Side-chain replacements in a minibinder against a NIPSNAP domain protein

The target is a NIPSNAP domain-containing protein from Pseudomonadota.

Target sequence: MIIDHRIYTLPHGKTEEYLQRYGRDGLPVQQKYLDGWLGCYVSEIGPLNQVLHLWAYESMADREQRRNAVENDPQWIDFKRGNIGTFAAQETRILKAAPFTPATLIKGLGGE

Starting minibinder: SELKKFVKKLSSYERFVFRNNLSIARSARKTGNPALYKVSQKNAARPVKKKILAGGAVGLVKKLKAYVKRVTQ

Computed backbone of the complex, before any changes:
Amino acid sequence: MIIDHRIYTLPHGKTEEYLQRYGRDGLPVQQKYLDGWLGCYVSEIGPLNQVLHLWAYESMADREQRRNAVENDPQWIDFKRGNIGTFAAQETRILKAAPFTPATLIKGLGGE
Amino acid sequence: SELKKFVKKLSSYERFVFRNNLSIARSARKTGNPALYKVSQKNAARPVKKKILAGGAVGLVKKLKAYVKRVTQ
């Protein structure tokens, strides 16, 4: 199992608008193809104006196949059109759990 | 109890998908997101449904869907 940790930096004051649009129009479309959602989080302290998306996949090959399917969905393409020019920066990290980390603990990444 | 037999056959990752998507569906219900609610229910059921069909127990698919709906309302 791998975790795709995606960090998007938004212009100041744009985070809530993005979250409302993503939760309504983006996330349900992604969920048609991605079944390992670990949540969407907002930076509270530290670098501000960042939205964090965490997704679990079985493997890198599983991630590639599922993300390719998402990228070909017309509803996803339409959602992404609304993202043009809205991100100041984007960052992605692929994480593996340490051997002693139970899969059930991964739910707590970025939690309260 | 017949559904429990097939839940026990899930891999570690499949069990994560099953339990996690039940939680997502419950949250989507509470926050008024019907598209997310419906797709999360389907995602939760999928790994168990695959085991049921592979085991030739097609009659349990309706019981699985009813269970997922009941625990996510």

Every structure here, and every gain, loss or lack of change in binding, is estimated by computation rather than measured.

The first variant is N20D. In the starting design, N20 on binder helix 2 forms a hydrogen bond with the backbone of target W37. Predicted binding is greatly reduced, and the starting design remains the incumbent. The variant cannot be placed reliably on the target, so its contacts are unknown. Aspartate has nearly the shape of asparagine but lacks the amide NH2 and carries a negative charge, which suggests that the site needs a hydrogen-bond donor or tolerates a buried charge poorly.

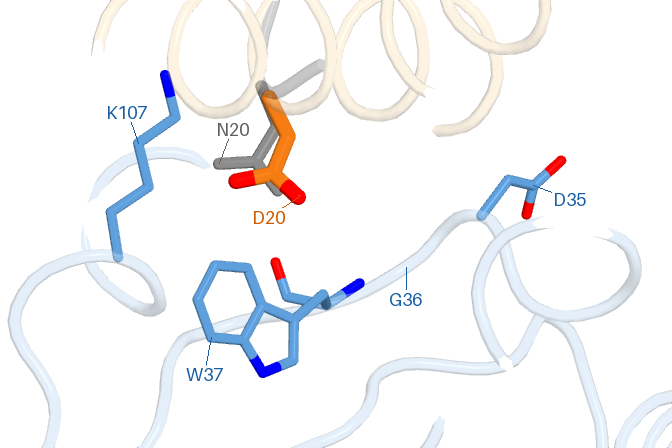
N20D laid onto the earlier design's pose, with the old side chain in gray, the new one in orange, and target residues D35, G36, W37 and K107 in blue. Here and below, any dashes link polar atoms that lie close in one sampled model; some don't hold up in repeat predictions, and the text doesn't count them.

F16Q replaces a phenylalanine on binder helix 2 that rests against target G36, L38 and A56. This variant is predicted to bind far more weakly and is dropped. No dependable binding arrangement emerges. Glycine and alanine leave room for a flat ring to lie close to the target's main chain, and a flexible, polar glutamine probably covers that nonpolar patch poorly.

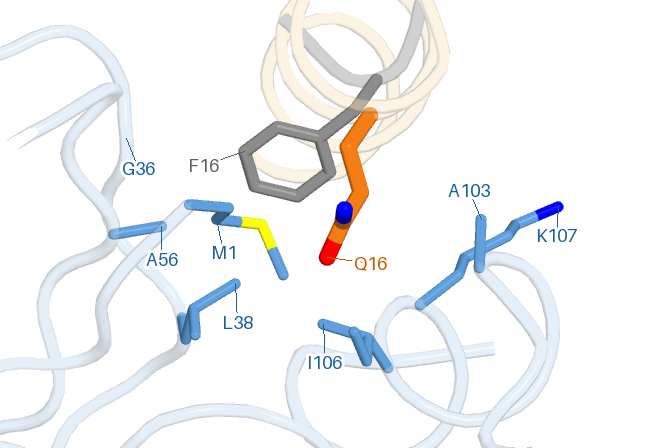
F16Q on the binder, shown with target residues including G36, L38, A56 and I106.

Further along binder helix 2, I24R changes the residue that sits against target W37. Predicted binding is sharply reduced, so isoleucine stays. The position of the variant on the target is uncertain. A likely explanation is that a compact hydrophobic contact with the tryptophan gives way to a long, charged side chain that is costly to remove from water.

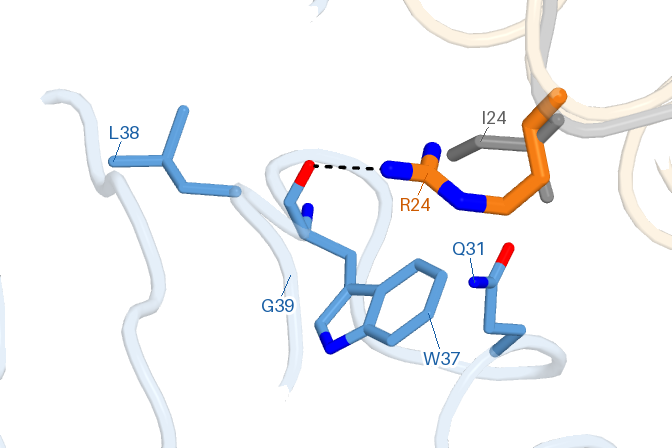
The binder's I24R replacement beside target Q31, W37, L38 and G39.

Y13W alters a binder helix 2 tyrosine that lies against target M1, A56, Y57 and E58 and hydrogen bonds to the backbone of A56. The variant is predicted to bind more tightly and becomes the incumbent. W13 touches the same target residues but gives up the hydrogen bond. Its larger ring presumably covers the patch well enough to outweigh that loss.

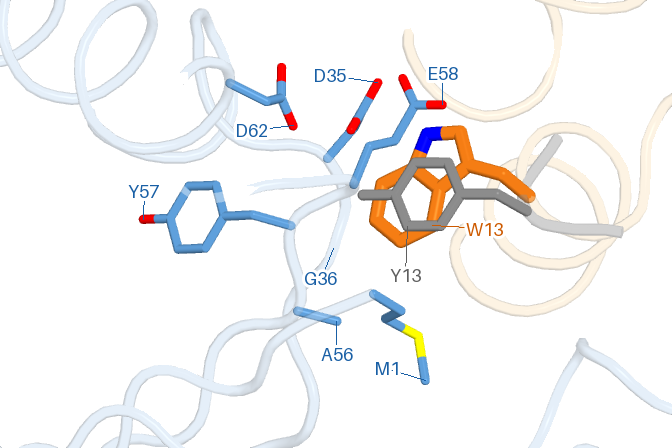
Y13W on the binder, with target residues including M1, A56, Y57 and E58.

With W13 carried forward, F16Y adds a hydroxyl to the binder ring that contacts target G36, L38 and A56. The result is a large reduction in predicted binding, and F16 is retained. There is no trustworthy model of the complex to inspect. Since the ring is preserved, aromatic character alone seems insufficient: the hydroxyl may lack either room or a hydrogen-bond partner. A dislike of polar groups here would also fit the glutamine result.

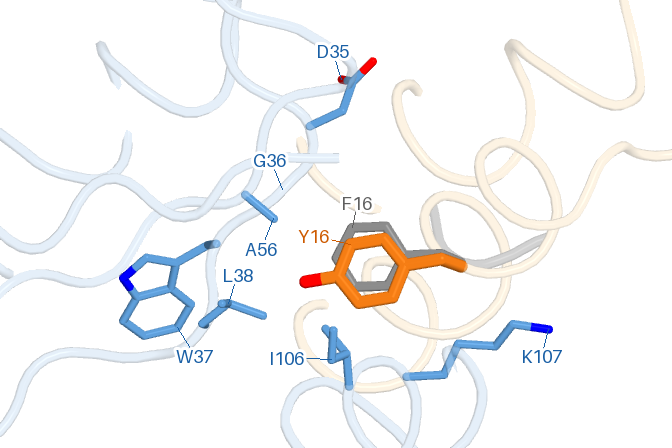
The binder's F16Y replacement among target residues including G36, W37, L38 and A56.

On binder helix 3, A35Y replaces an alanine whose methyl group meets P28 in a target helix. Predicted binding is much reduced, and the incumbent stands. The prediction does not settle on a reliable pose. An alanine that reaches the target implies a close approach between the chains, so a tyrosine may simply be too large.

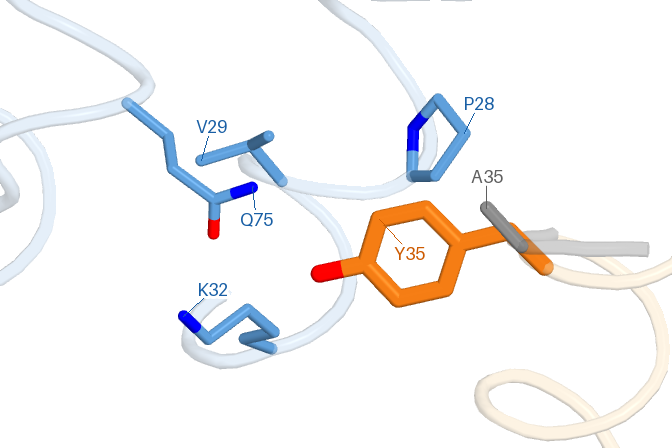
A35Y on the binder, near target P28, V29, K32 and Q75.

N33E falls in the binder loop between helices 2 and 3, where N33 hydrogen bonds to the backbone of target G23. This variant is predicted to bind more weakly and is not kept. E33 only grazes G23, and the hydrogen bond is gone. Glutamate cannot normally donate to a backbone carbonyl as asparagine can, which plausibly accounts for the loss.

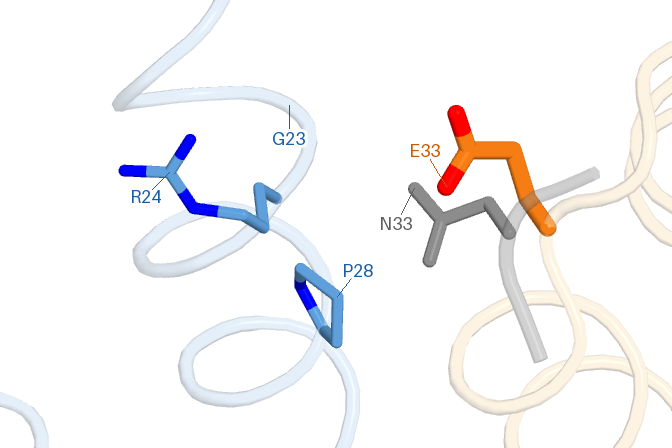
The binder's N33E replacement with target G23, R24 and P28.

A35I puts a branched aliphatic side chain in place of the binder alanine that touches target P28. Predicted binding is reduced, so alanine stays. I35 still leans on P28 but picks up no new partner. The penalty is milder than with tyrosine, consistent with a tight space in which the cost grows with side-chain size. Isoleucine's lower helix propensity relative to alanine may also contribute.

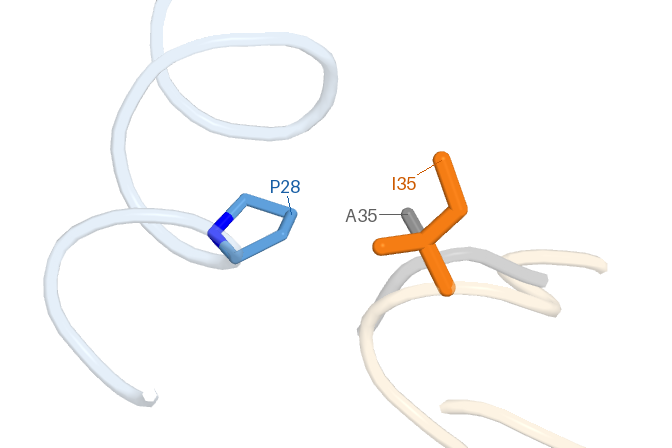
A35I on the binder, opposite target P28.

N20P returns to the binder asparagine that bonds to the main chain of target W37. The variant is predicted to bind far more weakly, leaving the incumbent in place. Its binding geometry is unresolved. Proline has no side-chain donor and tends to disrupt a helix, so it may disturb neighboring contacts too. Both proline and aspartate remove the side-chain amide, which points to that group as the important feature.

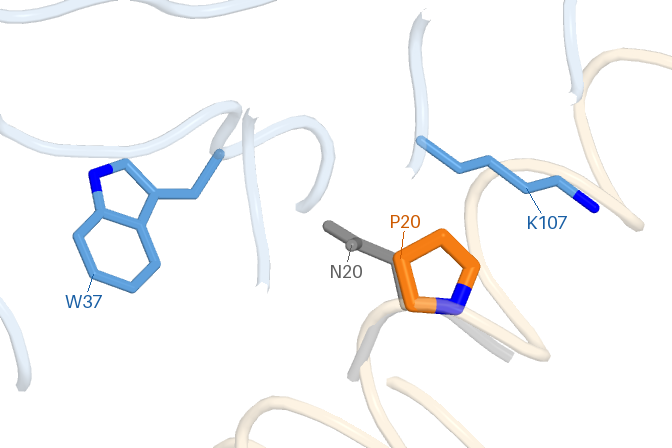
The binder's N20P replacement, drawn with target W37 and K107.

F16H places an imidazole where the binder's phenyl ring meets target G36, L38 and A56. Predicted binding is heavily reduced, and the replacement is discarded. No credible docked arrangement is obtained. Glutamine, tyrosine and histidine differ in size and shape, yet all bring polar atoms to this position. The simplest inference is that the patch prefers a wholly nonpolar side chain.

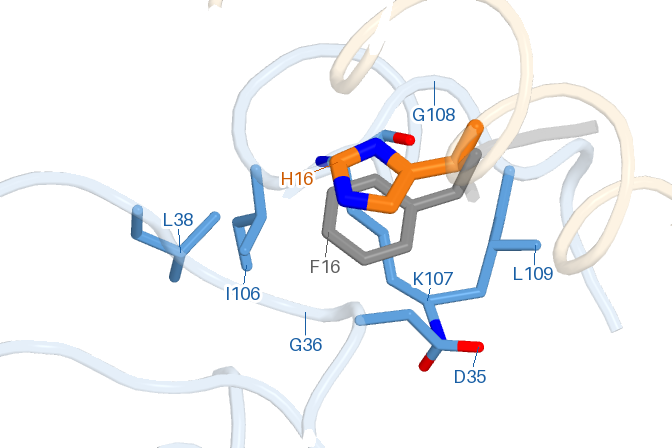
F16H on the binder, with target residues including G36, L38, I106 and K107.

R19W changes a binder helix 2 arginine that, in the incumbent, hydrogen bonds to the backbone of G111 near the target's C terminus. Predicted binding is improved, and the new incumbent carries Y13W/R19W. W19 lies against G111 in place of the hydrogen bond. A glycine-rich loop exposes its backbone, which probably suits a broad, flat indole. Such a tail may be mobile, so the exact contact deserves some caution.

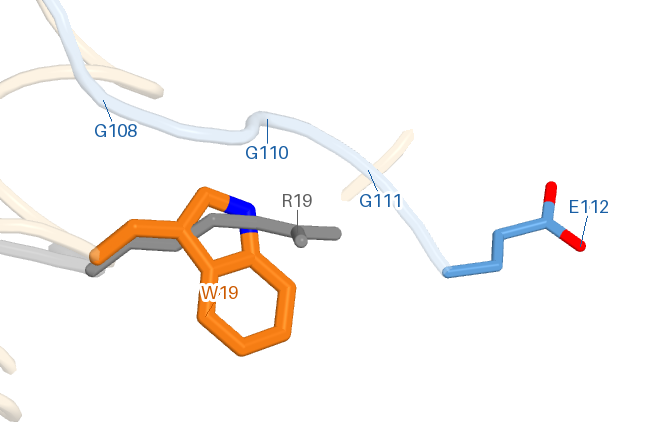
The binder's R19W replacement alongside target G108, G110, G111 and E112.

L36S replaces a leucine on binder helix 3 that nestles against target L27, P28 and Q31. This variant is predicted to bind more tightly, making Y13W/R19W/L36S the incumbent. S36 trades the leucine's packing for a hydrogen bond to target Q31. Other contacts shift as well: binder S40 gains a hydrogen bond to Q31, binder N43 loses its bond to that side chain, and binder W19 now reaches target G108. The small serine may give the glutamine a better-fitting polar environment, although the benefit cannot be assigned to any one of these contacts.

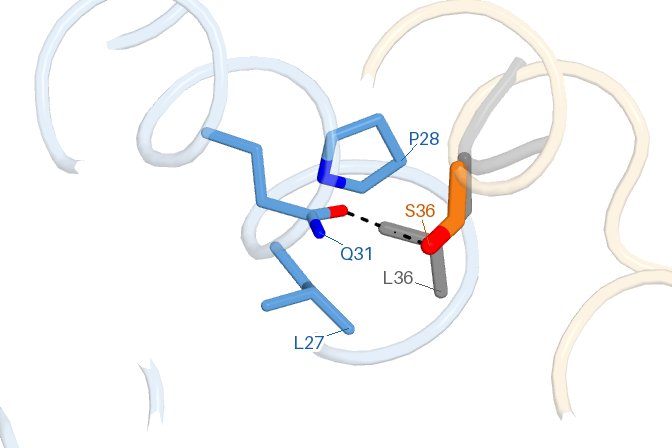
L36S on the binder, facing target L27, P28 and Q31.

V68I lies on binder helix 4, where the valine makes no persistent contact with the target. Predicted binding is essentially unchanged, and the incumbent keeps V68. The isoleucine does not engage the target either. A conservative replacement away from the interface presumably has little to act on.

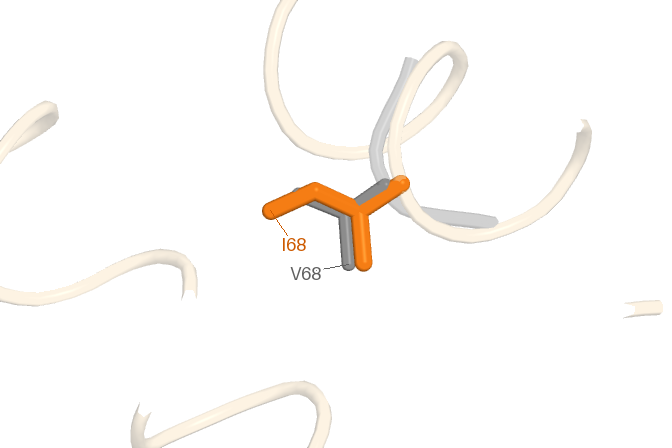
The binder's V68I replacement, with no target residue near enough to be drawn.

A35Y is now made with serine at the neighboring binder position 36, again replacing the alanine that meets target P28. Against the incumbent, predicted binding is greatly reduced, and A35 is retained. This time the complex can be modelled, with Y35 resting on P28. That contact alone does not explain the loss, but all the results at this position fit the idea that extra bulk keeps helix 3 from seating closely.

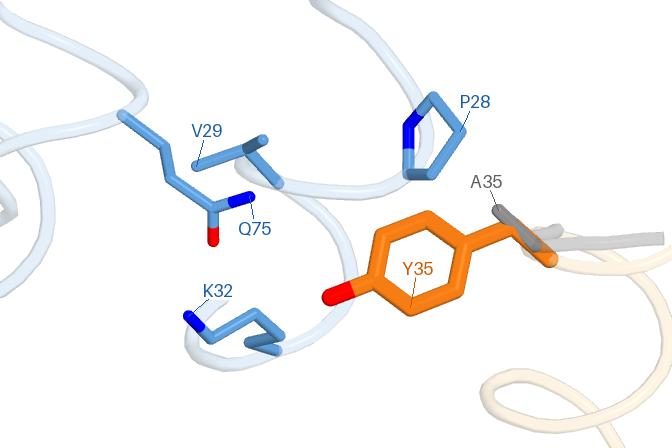
A35Y in the binder carrying S36, shown with target P28, V29, K32 and Q75.

W13P replaces the binder tryptophan that covers target M1, A56, Y57 and E58. The variant is predicted to bind much more weakly and is set aside. P13 makes only glancing contact with E58. A salt bridge between binder R46 and target D35, also seen in the starting design, reappears but does not compensate. Losing the aromatic surface is the likely cause, in line with the advantage of tryptophan over tyrosine, and proline may also perturb helix 2.

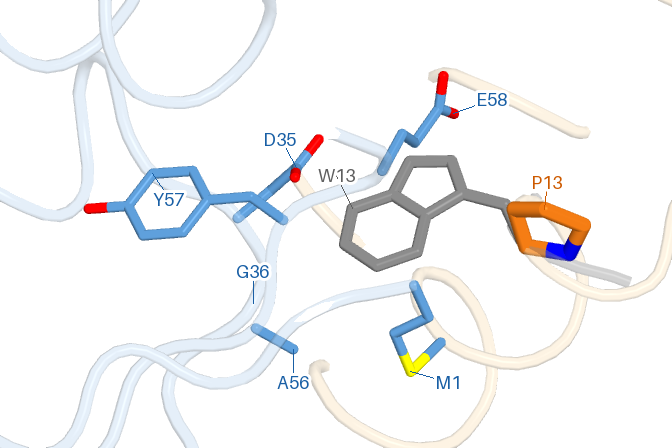
W13P on the binder, with target residues including M1, A56, Y57 and E58.

S40T adds a methyl group to the binder helix 3 serine that hydrogen bonds to target Q31. Predicted binding is reduced, so serine stays. T40 preserves the bond to Q31, but binder N33 loses its bond to the backbone of target G23. The branched side chain may nudge helix 3 and the preceding loop, so that the cost appears some distance from the replacement.

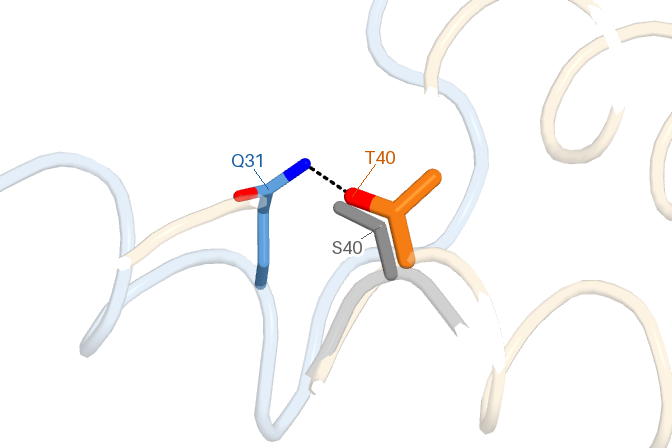
The binder's S40T replacement next to target Q31.

The best design overall is Y13W/R19W/L36S. It is predicted to bind far more tightly than the starting design, and its interface is modelled with confidence.

Final sequence: SELKKFVKKLSSWERFVFWNNLSIARSARKTGNPASYKVSQKNAARPVKKKILAGGAVGLVKKLKAYVKRVTQ

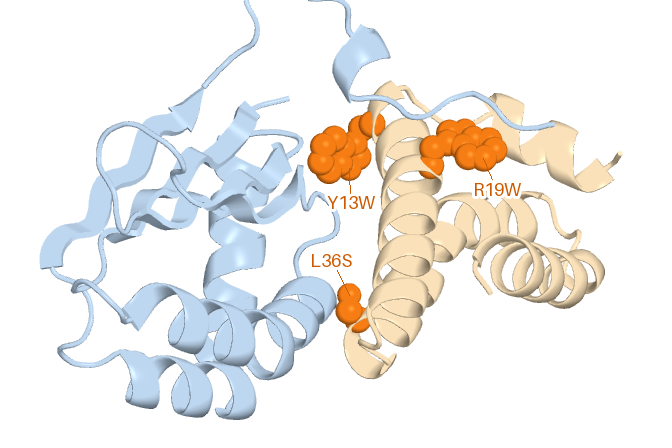
The whole final complex, with the target in pale blue, the binder in pale orange, and the side chains of Y13W/R19W/L36S as orange spheres.

Against this target, the predictions favor aromatic and hydrophobic side chains along binder helix 2. Tryptophan is the best residue tried at position 13, over target M1, A56, Y57 and E58, and it outperforms arginine at position 19, where it meets target G108 in the final model. Position 16 favors phenylalanine against target G36, L38, A56 and I106, and position 24 favors isoleucine over arginine beside target W37.

The predictions also favor neutral polar side chains for hydrogen bonding. Binder N20 and N33 reach the target backbone at W37 and G23, respectively, while serines at binder positions 36 and 40 engage target Q31, and position 35 does best as a small alanine against target P28. Binder N21 and N43 bond to the target backbone at D35 and Q31, and binder V17 and V39 add packing, though no variant tests these residues.

The replacements to avoid, on this computed evidence, are polar groups at binder position 16, acidic residues at 20 or 33, arginine at 24, extra bulk at 35, a branched threonine at 40, and proline at 13 or 20.